# Reshaping a nanobody against a YgjP-like metallopeptidase

The target was a YgjP-like metallopeptidase domain-containing protein from Bacteroidota.

Target sequence: MQKSQNILHYKGLGDVSYVKSKRARNLSIRINQRGELRVTIPRLVSQRKAERFFLSKQEWVRKRLNGLNHQDCRGTLPPEGGLIQIRGKEHPVHLLRGDVDVEAAIWRMLQKEAQEYLPARVRELSEKYGYKITGLKIRKMKSRWGSCTARKSINLNSWLVMLPEYLSDYVILHELAHTRIPDHSQQFWEELDGICGGQSLQLRRELRSKQIMCFPGELPDQ

Starting nanobody, numbered sequentially along the chain: QVQLQESGGGLVQAGGSLRLSCAASGSISSSKDMGWYRQAPGKLRELVAAITYSGRTDYADSVKGRFTISRDNAKNTVYLQMNSLKAEDTAVYYCNADPDGGMGFDTYWGQGTQVTVSS

Backbone model:
């Protein structure tokens, strides 16, 4: 049996799906890892009551979305002609031939800036700390900041150019340390601490925080 | 898919203790970092305690000396011993697993367990 569904849009929160359920005994709000919002409505509860319930919890919802929203950035991108910050400079977003939407244009812009900046920075840090790599690829990555292959080839997300330099450096150093220690053992963290001043856990926490807050063009002041 | 199951929450009087458990299953390997976060009404989710696979720990200043995180790698389970509980510890406590040493955009969260501290 199909459940009835009503979708309402809330400025600043996005779409909320209101779904009646014969099995539900209480109003509830669910937020999945992609930030999708669902309100489950018991059979004998009105849509209007469900809407009031949601609004009464909207601050809780907003705060939880702040912890998740950077993982799905489609709803927060600037429009064409808008501005994004890349390496501390504002860049207007313009669609070119081959860009299917604004997101594609932004990733093309990030890829260009990342290709111009990151290879030299990786070389500088590799030489400073004595690491050797077999390759470097800079590309769009949907699920992570970087990776290191068993053959010691480094992948870096073009999104790194939207981070403050100290955090993009941390990602680079993390992947360089993997050329010596391929897992996240104690030895790995000791290696990484040796090249980041003992701050690996703090920097990892800050990177997570910036991911949440630094979704396109928004970096906290320091 | 990764599943995190929290248990041990409840109502307790101030000064009391609770022990939370979080069992991880599915595709989580034994080499993952784990931790506890909490969220009180009207507040942002905050780190409570984290533990790496190798046993390094990090605590929020507000819980140092009162809470202890530990893990059993053979069971893929992390524990939070909460002592000397205060009213400000009232929150939903969430288990977290980080499969990529902080490099992954997605980490895994449990459904949360309510801890309520009464005066």
């Amino acid at each position: 049996m199909q459940k009835s569904q009503n979708i309402l849009h809330y400025k600043g929160l996005g779409d909320v799906s209101y779904v009646k359920s014969k099995r539900a005994r209480n109003l509830s709000i669910r937020i999945n890892q992609r930030g999708e919002l669902r309100v489950t409505i018991p059979r004998l509860v009105s849509q209007r009551k469900a809407e009031r319930f949601f609004l009464s919890k909207q601050e809780w919802v907003r705060k939880r979305l702040n912890g998740l929203n950077h993982q799905d950035c489609r709803g927060t991108l600037p429009p064409e002609g808008g501005l994004i910050q890349i390496r501390g400079k504002e860049h207007p977003v313009h669609l070119l031939r081959g860009d299917v939407d604004v997101e594609a244009a932004i990733w093309r812009m990030l890829q260009k800036e990342a290709q111009e900046y990151l290879p030299a920075r990786v070389r500088e840090l590799s030489e400073k700390y004595g690491y050797k790599i077999t390759g470097l690829k800079i590309r769009k990555m949907k699920s992570r900041w970087g990776s290191c292959t068993a053959r010691k080839s480094i992948n870096l997300n073009s999104w790194l150019v939207m981070l403050p330099e100290y955090l993009s450096d941390y990602v680079i150093l993390h992947e360089l340390a993997h050329t010596r220690i391929p897992d996240h053992s104690q030895q790995f963290w000791e290696e990484l601490d040796g090249i980041c001043g003992g701050q690996s856990l703090q920097l990892r926490r800050e990177l997570r925080s910036k991911q949440i807050m630094c979704f396109p063009g928004e970096l906290p002041d320091q | 898919q990764v599943q995190l199951q929290e248990s041990g929450g409840g109502l307790v009087q101030a000064g009391g203790s609770l022990r939370l458990s979080c069992a991880a299953s599915g595709s989580i390997s034994s080499s993952k970092d784990m931790g506890w976060y909490r969220q009180a009404p009207g507040k942002l989710r905050e780190l409570v305690a984290a533990i790496t696979y190798s046993g390094r720990t990090d605590y929020a200043d507000s819980v140092k000396g009162r809470f202890t995180i530990s893990r059993d790698n053979a069971k893929n389970t992390v524990y939070l011993q909460m002592n000397s509980l205060k009213a400000e510890d009232t929150a939903v406590y969430y288990c977290n697993a980080d499969p990529d040493g902080g490099m992954g955009f997605d980490t895994y969260w449990g459904q949360g367990t309510q801890v309520t501290v009464s005066s």

Every structure and binding outcome here was predicted by computer, not measured.

## 1. D33→E + A50→L

Predicted binding was much stronger with D33→E + A50→L. In the binder's CDR1, the longer glutamate kept the salt bridge to target R204 and also packed against it. In CDR2, L50 brushed target L201, where alanine had made no steady contact. The pose shifted, bringing framework Y37 against target R208 and I212, and framework R45 against target L219. That broader footprint may explain the gain, though neither substitution was tested alone. This mutant became the parent.

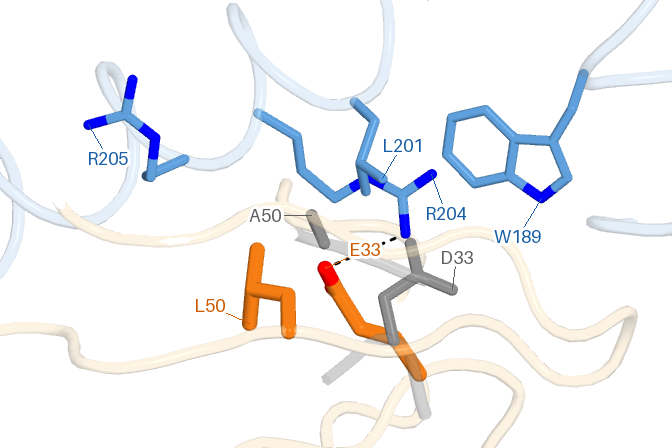
D33→E + A50→L near target W189, L201, R204 and R205, with old side chains in gray, new ones in orange and target residues in blue. Dashes in these pictures mark polar contacts in a single prediction; some don't hold up in repeat predictions, and the text doesn't count them.

## 2. F105→P

F105→P came out far behind the parent in the prediction. This CDR3 phenylalanine had rested against target K142 through W145, Q211 and F215, with a backbone hydrogen bond to S143. The mutant could not be placed reliably. Proline lacks both an aromatic ring and a backbone NH, so it probably could not reproduce that arrangement.

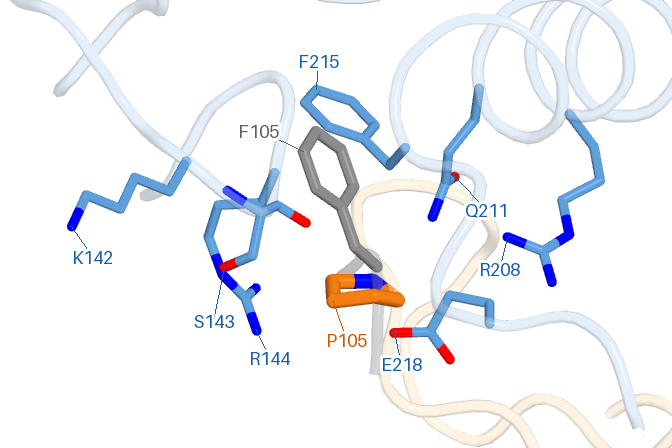
F105→P with target K142, S143, R144, Q211 and F215.

## 3. L50→F + D58→P

With L50→F + D58→P, predicted binding was much weaker. Binder D58 had touched target L201 and formed a salt bridge with R205; proline kept only the L201 contact. F50 found no steady partner, and the pose moved. Losing the hold on R205 was a plausible cost, although the bulkier ring may have contributed.

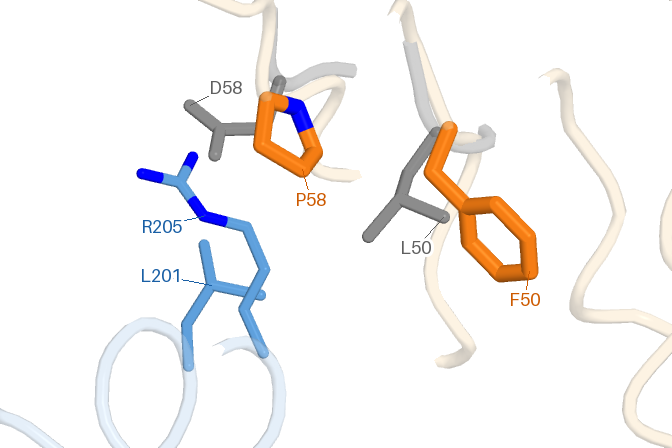
L50→F + D58→P beside target L201 and R205, with the parent laid onto the new pose.

## 4. K32→S + T57→E

The prediction put K32→S + T57→E behind the parent. Serine gave up the lysine's glancing contact with target H184, while E57 grazed target L201 just as threonine had. Farther away, binder R45 left target L219 and binder F105 traded target F215 for W159. The small local changes offered no clear explanation.

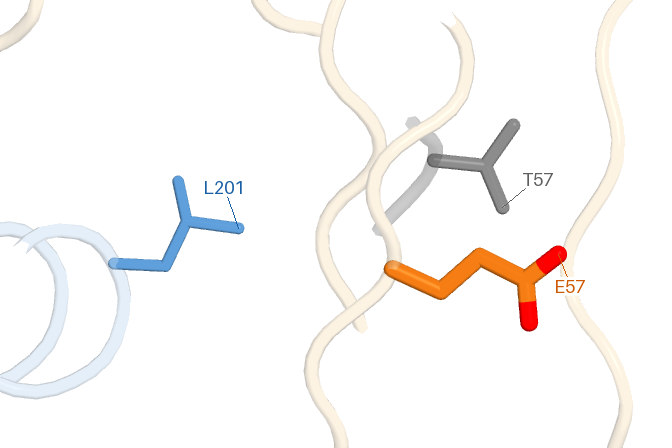
T57→E next to target L201.

## 5. G101→E

G101→E made predicted binding much weaker. The glycine had sat lightly among target H174, H184, W189 and R204. Glutamate packed against H184 and made a backbone hydrogen bond to R204, while binder Y37 lost target R208. The added contacts did not account for the result; perhaps this confined spot suited a charged side chain poorly.

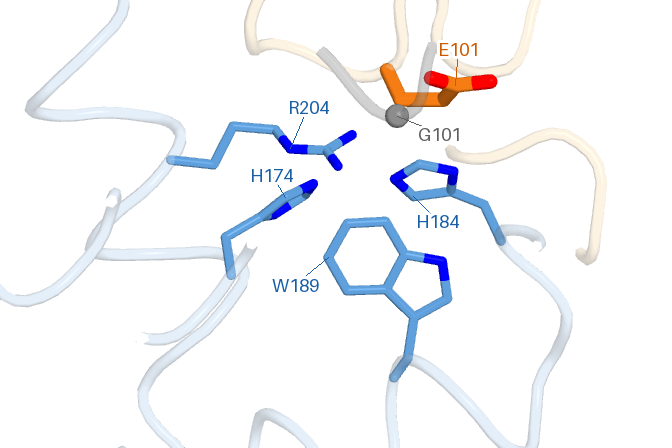
G101→E among target H174, H184, W189 and R204.

## 6. E33→I + D100→I

The E33→I + D100→I mutant came out behind in the prediction. I33 lay against target W189 and R204, and the I100 backbone hydrogen-bonded to target H184. However, the original acids' salt bridges to target R204 and R144 disappeared, as did the one from binder D98 to target R208. Hydrophobic packing seemed a poor replacement for charge pairing on this arginine-rich surface.

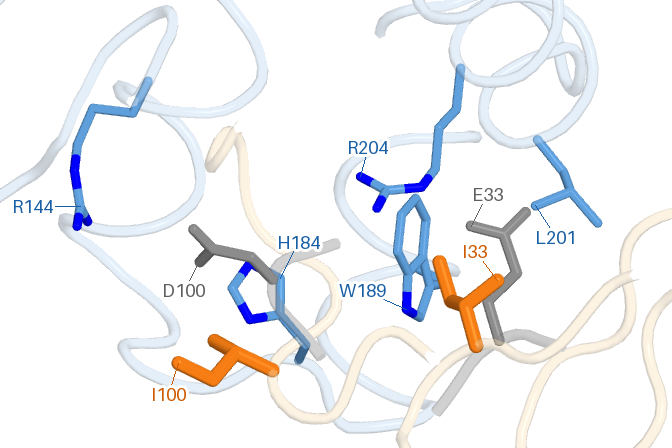
E33→I + D100→I with target R144, H184, W189 and R204.

## 7. D100→F

Predicted binding was far weaker after D100→F. The ring leaned on target R144 but could not replace the aspartate's salt bridge to it. Binder Y37 also lost target I212, and binder T52 lost target L201. As a single substitution, this suggested that a small acid served position 100 better than a large hydrophobic group.

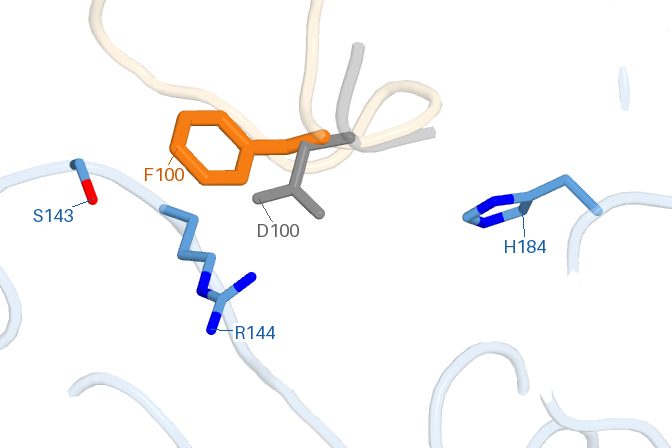
D100→F beside target S143, R144 and H184.

## 8. G102→V + T107→Y

G102→V + T107→Y fell far behind in the prediction. In the parent, G102 had skimmed target W145, R204, L207 and R208, and T107 had just reached R208. The mutant yielded no trustworthy pose. A branched valine might have crowded the site or restricted the bend of CDR3, but the tyrosine could have shared the blame.

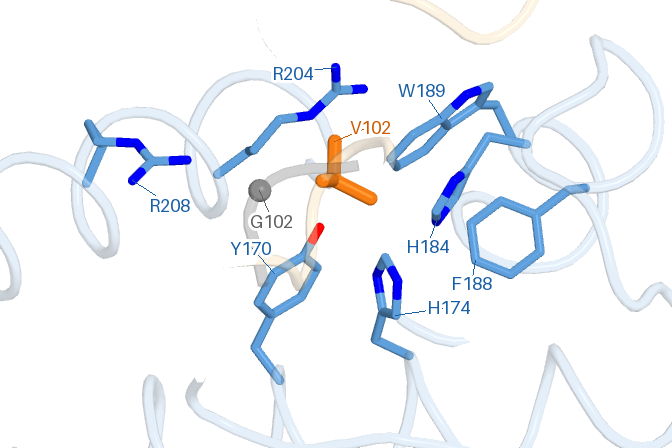
G102→V laid onto the parent's pose, near target Y170, H174, W189, R204 and R208.

## 9. F105→Y

For F105→Y, predicted binding was much weaker. Only a hydroxyl was added to the ring that had nestled between target K142 through W145, Q211 and F215, yet the binder's placement became uncertain. The site may have had no good partner for a polar group at the ring's tip, though there were no reliable new contacts to confirm this.

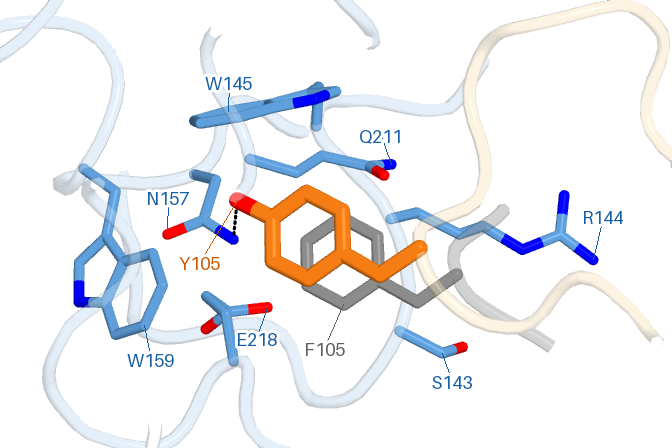
F105→Y with target S143, R144, W145, N157, W159 and Q211.

## 10. T107→Y

On its own, T107→Y came out behind in the prediction. Tyrosine turned a faint contact with target R208 into close packing, and the pose shifted. R208 left binder Y37 and D98 for binder E33, L47 and N96, apparently an unfavorable trade. The setback was smaller than in mutant 8, implying that G102→V had added harm there.

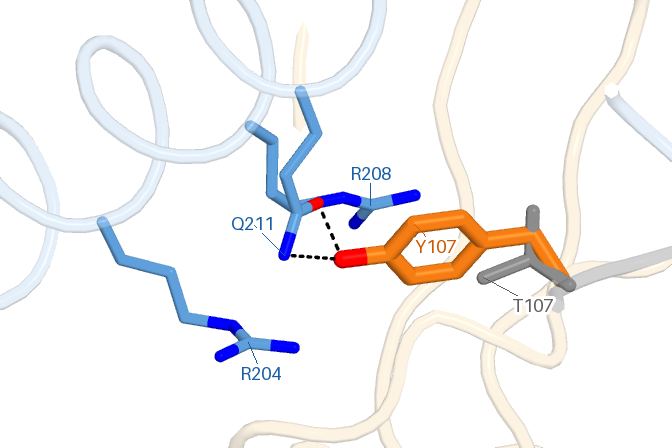
T107→Y near target R204, R208 and Q211, with the parent laid onto the new pose.

## 11. D58→I + F105→W

Predicted binding was essentially unchanged by D58→I + F105→W. Isoleucine lost the salt bridge to target R205 but still packed against both it and L201. Tryptophan preserved the phenylalanine's contacts, including the backbone bond to target S143, so size alone seemed unlikely to explain tyrosine's result at 105. Both substitutions may have been neutral, or one may have offset the other. Neither was carried forward.

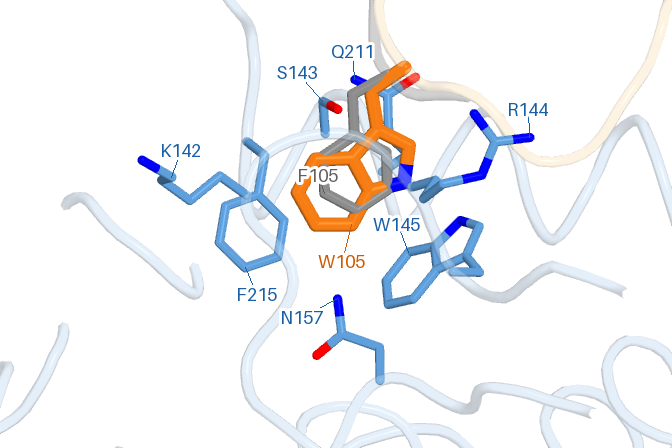
F105→W among target K142, S143, R144, W145, Q211 and F215.

## 12. R56→T

R56→T left predicted binding much weaker. The CDR2 arginine had formed a salt bridge with target D193 while lying against L201. Short, neutral threonine lost the bridge and only brushed L201. The pose also shifted, pulling binder Y37 off target I212 and binder R45 off target L219. Arginine's reach and charge probably helped orient the whole nanobody.

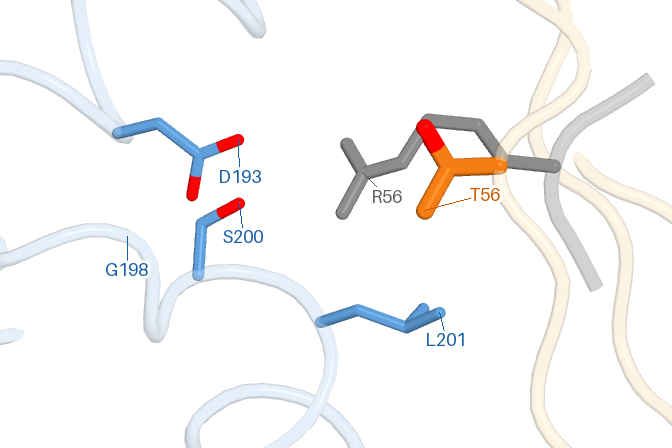
R56→T near target D193, G198, S200 and L201.

## 13. D58→Q

The prediction placed D58→Q far behind the parent. Glutamine stayed against target L201 but lost both the salt bridge and the packing with R205, and framework contacts fell away as the pose moved. Proline had also let go of R205, whereas isoleucine in mutant 11 had not. Staying in contact with that arginine may therefore have mattered more than charge alone.

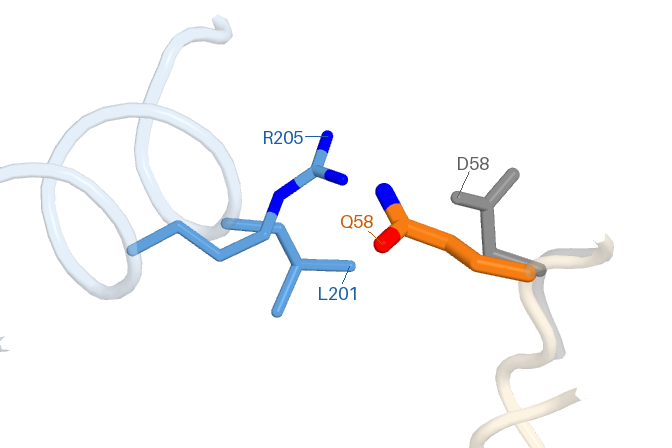
D58→Q beside target L201 and R205, with the parent laid onto the new pose.

## 14. P99→L + D100→Y

Predicted binding was much weaker for P99→L + D100→Y. Leucine lost the proline's light touch on target H184, and tyrosine replaced the salt bridge to target R144 with packing. This echoed D100→F, although removing proline's constraint on the loop could also have hurt.

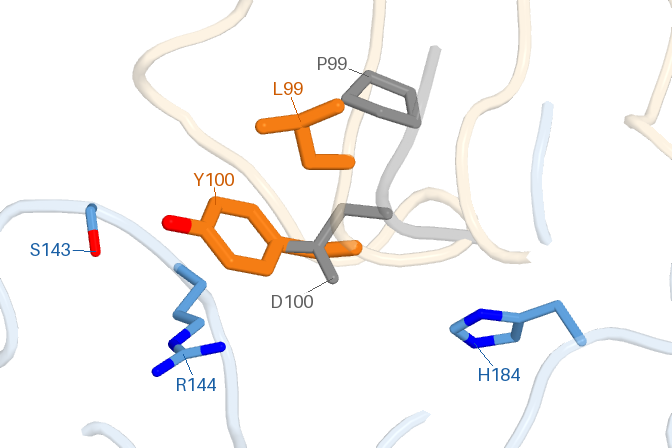
P99→L + D100→Y with target S143, R144 and H184.

## 15. D100→Q + G102→Y

D100→Q + G102→Y came out far behind in the prediction. Neutral Q100 merely grazed target R144, with no salt bridge, while Y102 pressed against target H174, H184, W189 and R204. The extra packing either failed to make up for the missing charge or was itself a burden on the glycine-rich loop.

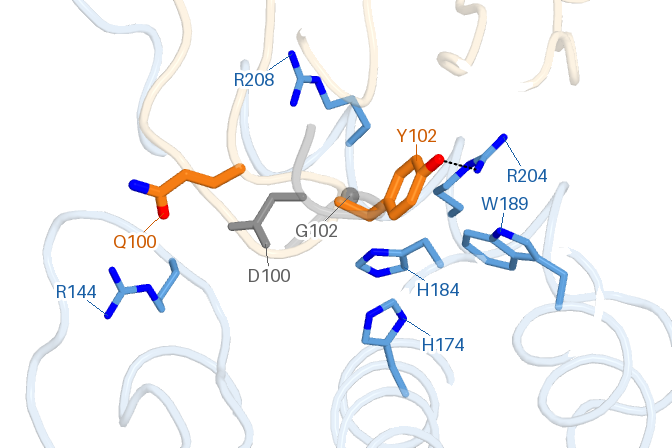
D100→Q + G102→Y among target R144, H174, H184, W189 and R204.

## 16. Y59→A

With Y59→A, predicted binding was stronger. The CDR2 tyrosine had made only marginal contact with target R205, whereas the alanine's backbone formed a hydrogen bond to it. Removing the large ring may have let the main chain settle into a better position. This mutant became the parent, carrying E33 and L50 along with A59.

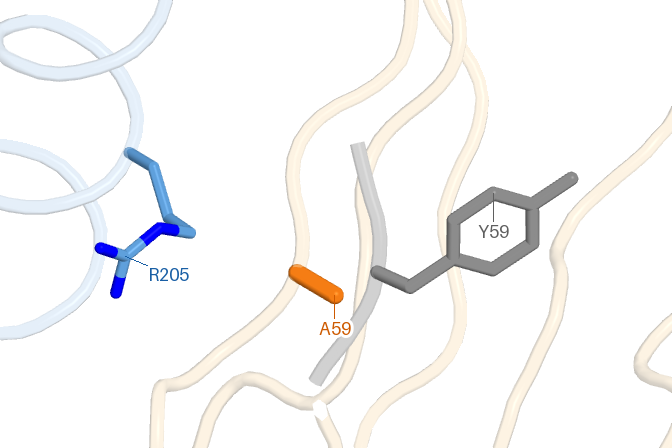
Y59→A next to target R205.

## 17. R56→H + G101→A

Against the new parent, R56→H + G101→A fell far behind in the prediction. Histidine lost the salt bridge to target D193 and scarcely reached L201, much as threonine had. A101 packed against target H184 and W189 but lacked the backbone bond to target R204 that glycine made in this parent. The pose shifted, and either substitution could have been responsible.

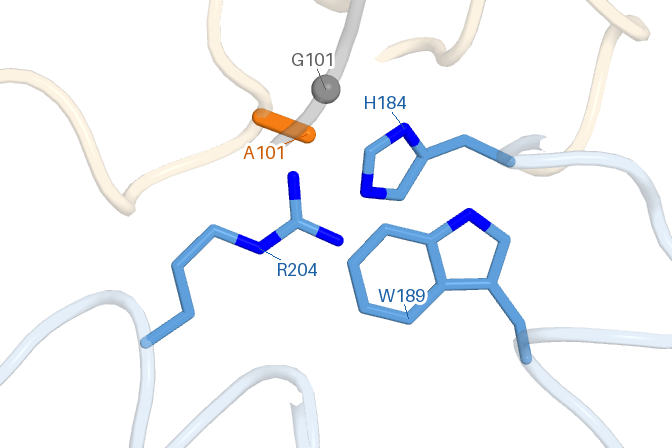
G101→A near target H184, W189 and R204.

## The resulting design

The best design was mutant 16, carrying D33→E + A50→L + Y59→A. Its predicted binding was much stronger than the starting nanobody's, and its interface was modeled with confidence.

Final sequence: QVQLQESGGGLVQAGGSLRLSCAASGSISSSKEMGWYRQAPGKLRELVALITYSGRTDAADSVKGRFTISRDNAKNTVYLQMNSLKAEDTAVYYCNADPDGGMGFDTYWGQGTQVTVSS

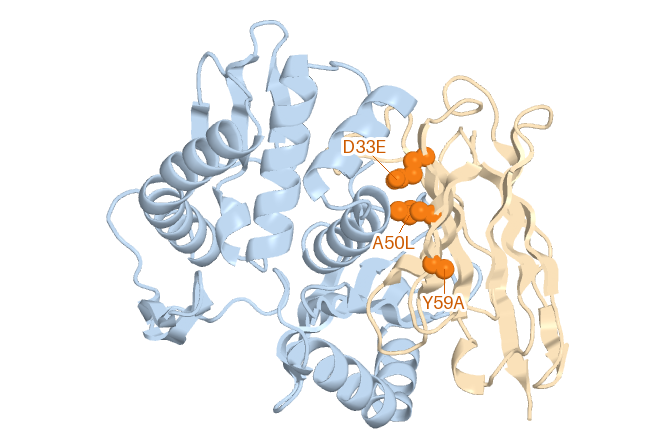
The whole final complex, with the target in pale blue, the binder in pale orange and side chains that differ from the start as orange spheres.

## What this target wants from a binder

The predictions favored complementary charges. Binder E33 and D98 paired with target R204 and R208, binder D58 with target R205, and binder R56 with target D193. Aspartate was also preferred at binder position 100: every mutant replacing it fell behind, although the final model showed a backbone bond to target H184 instead of the R144 salt bridge.

In CDR3, the favored pattern was glycine at 101 and 102, whose backbones bonded to target R204, followed by hydrophobic anchors. M103, never varied, lay against target W145, Y170, V171, H174 and L207. Position 105 suited phenylalanine, and possibly tryptophan. Outside that loop, a small alanine was favored at 59, and framework Y37, R45, Y94 and W109 covered the target patch around I212 and L219.

The predictions argued against adding side chains at binder positions 101 or 102, shortening R56, losing position 58's contact with target R205, and placing proline at 105 or tyrosine at 105 or 107. Extra packing was generally a poor bargain when it cost a salt bridge or a loop glycine.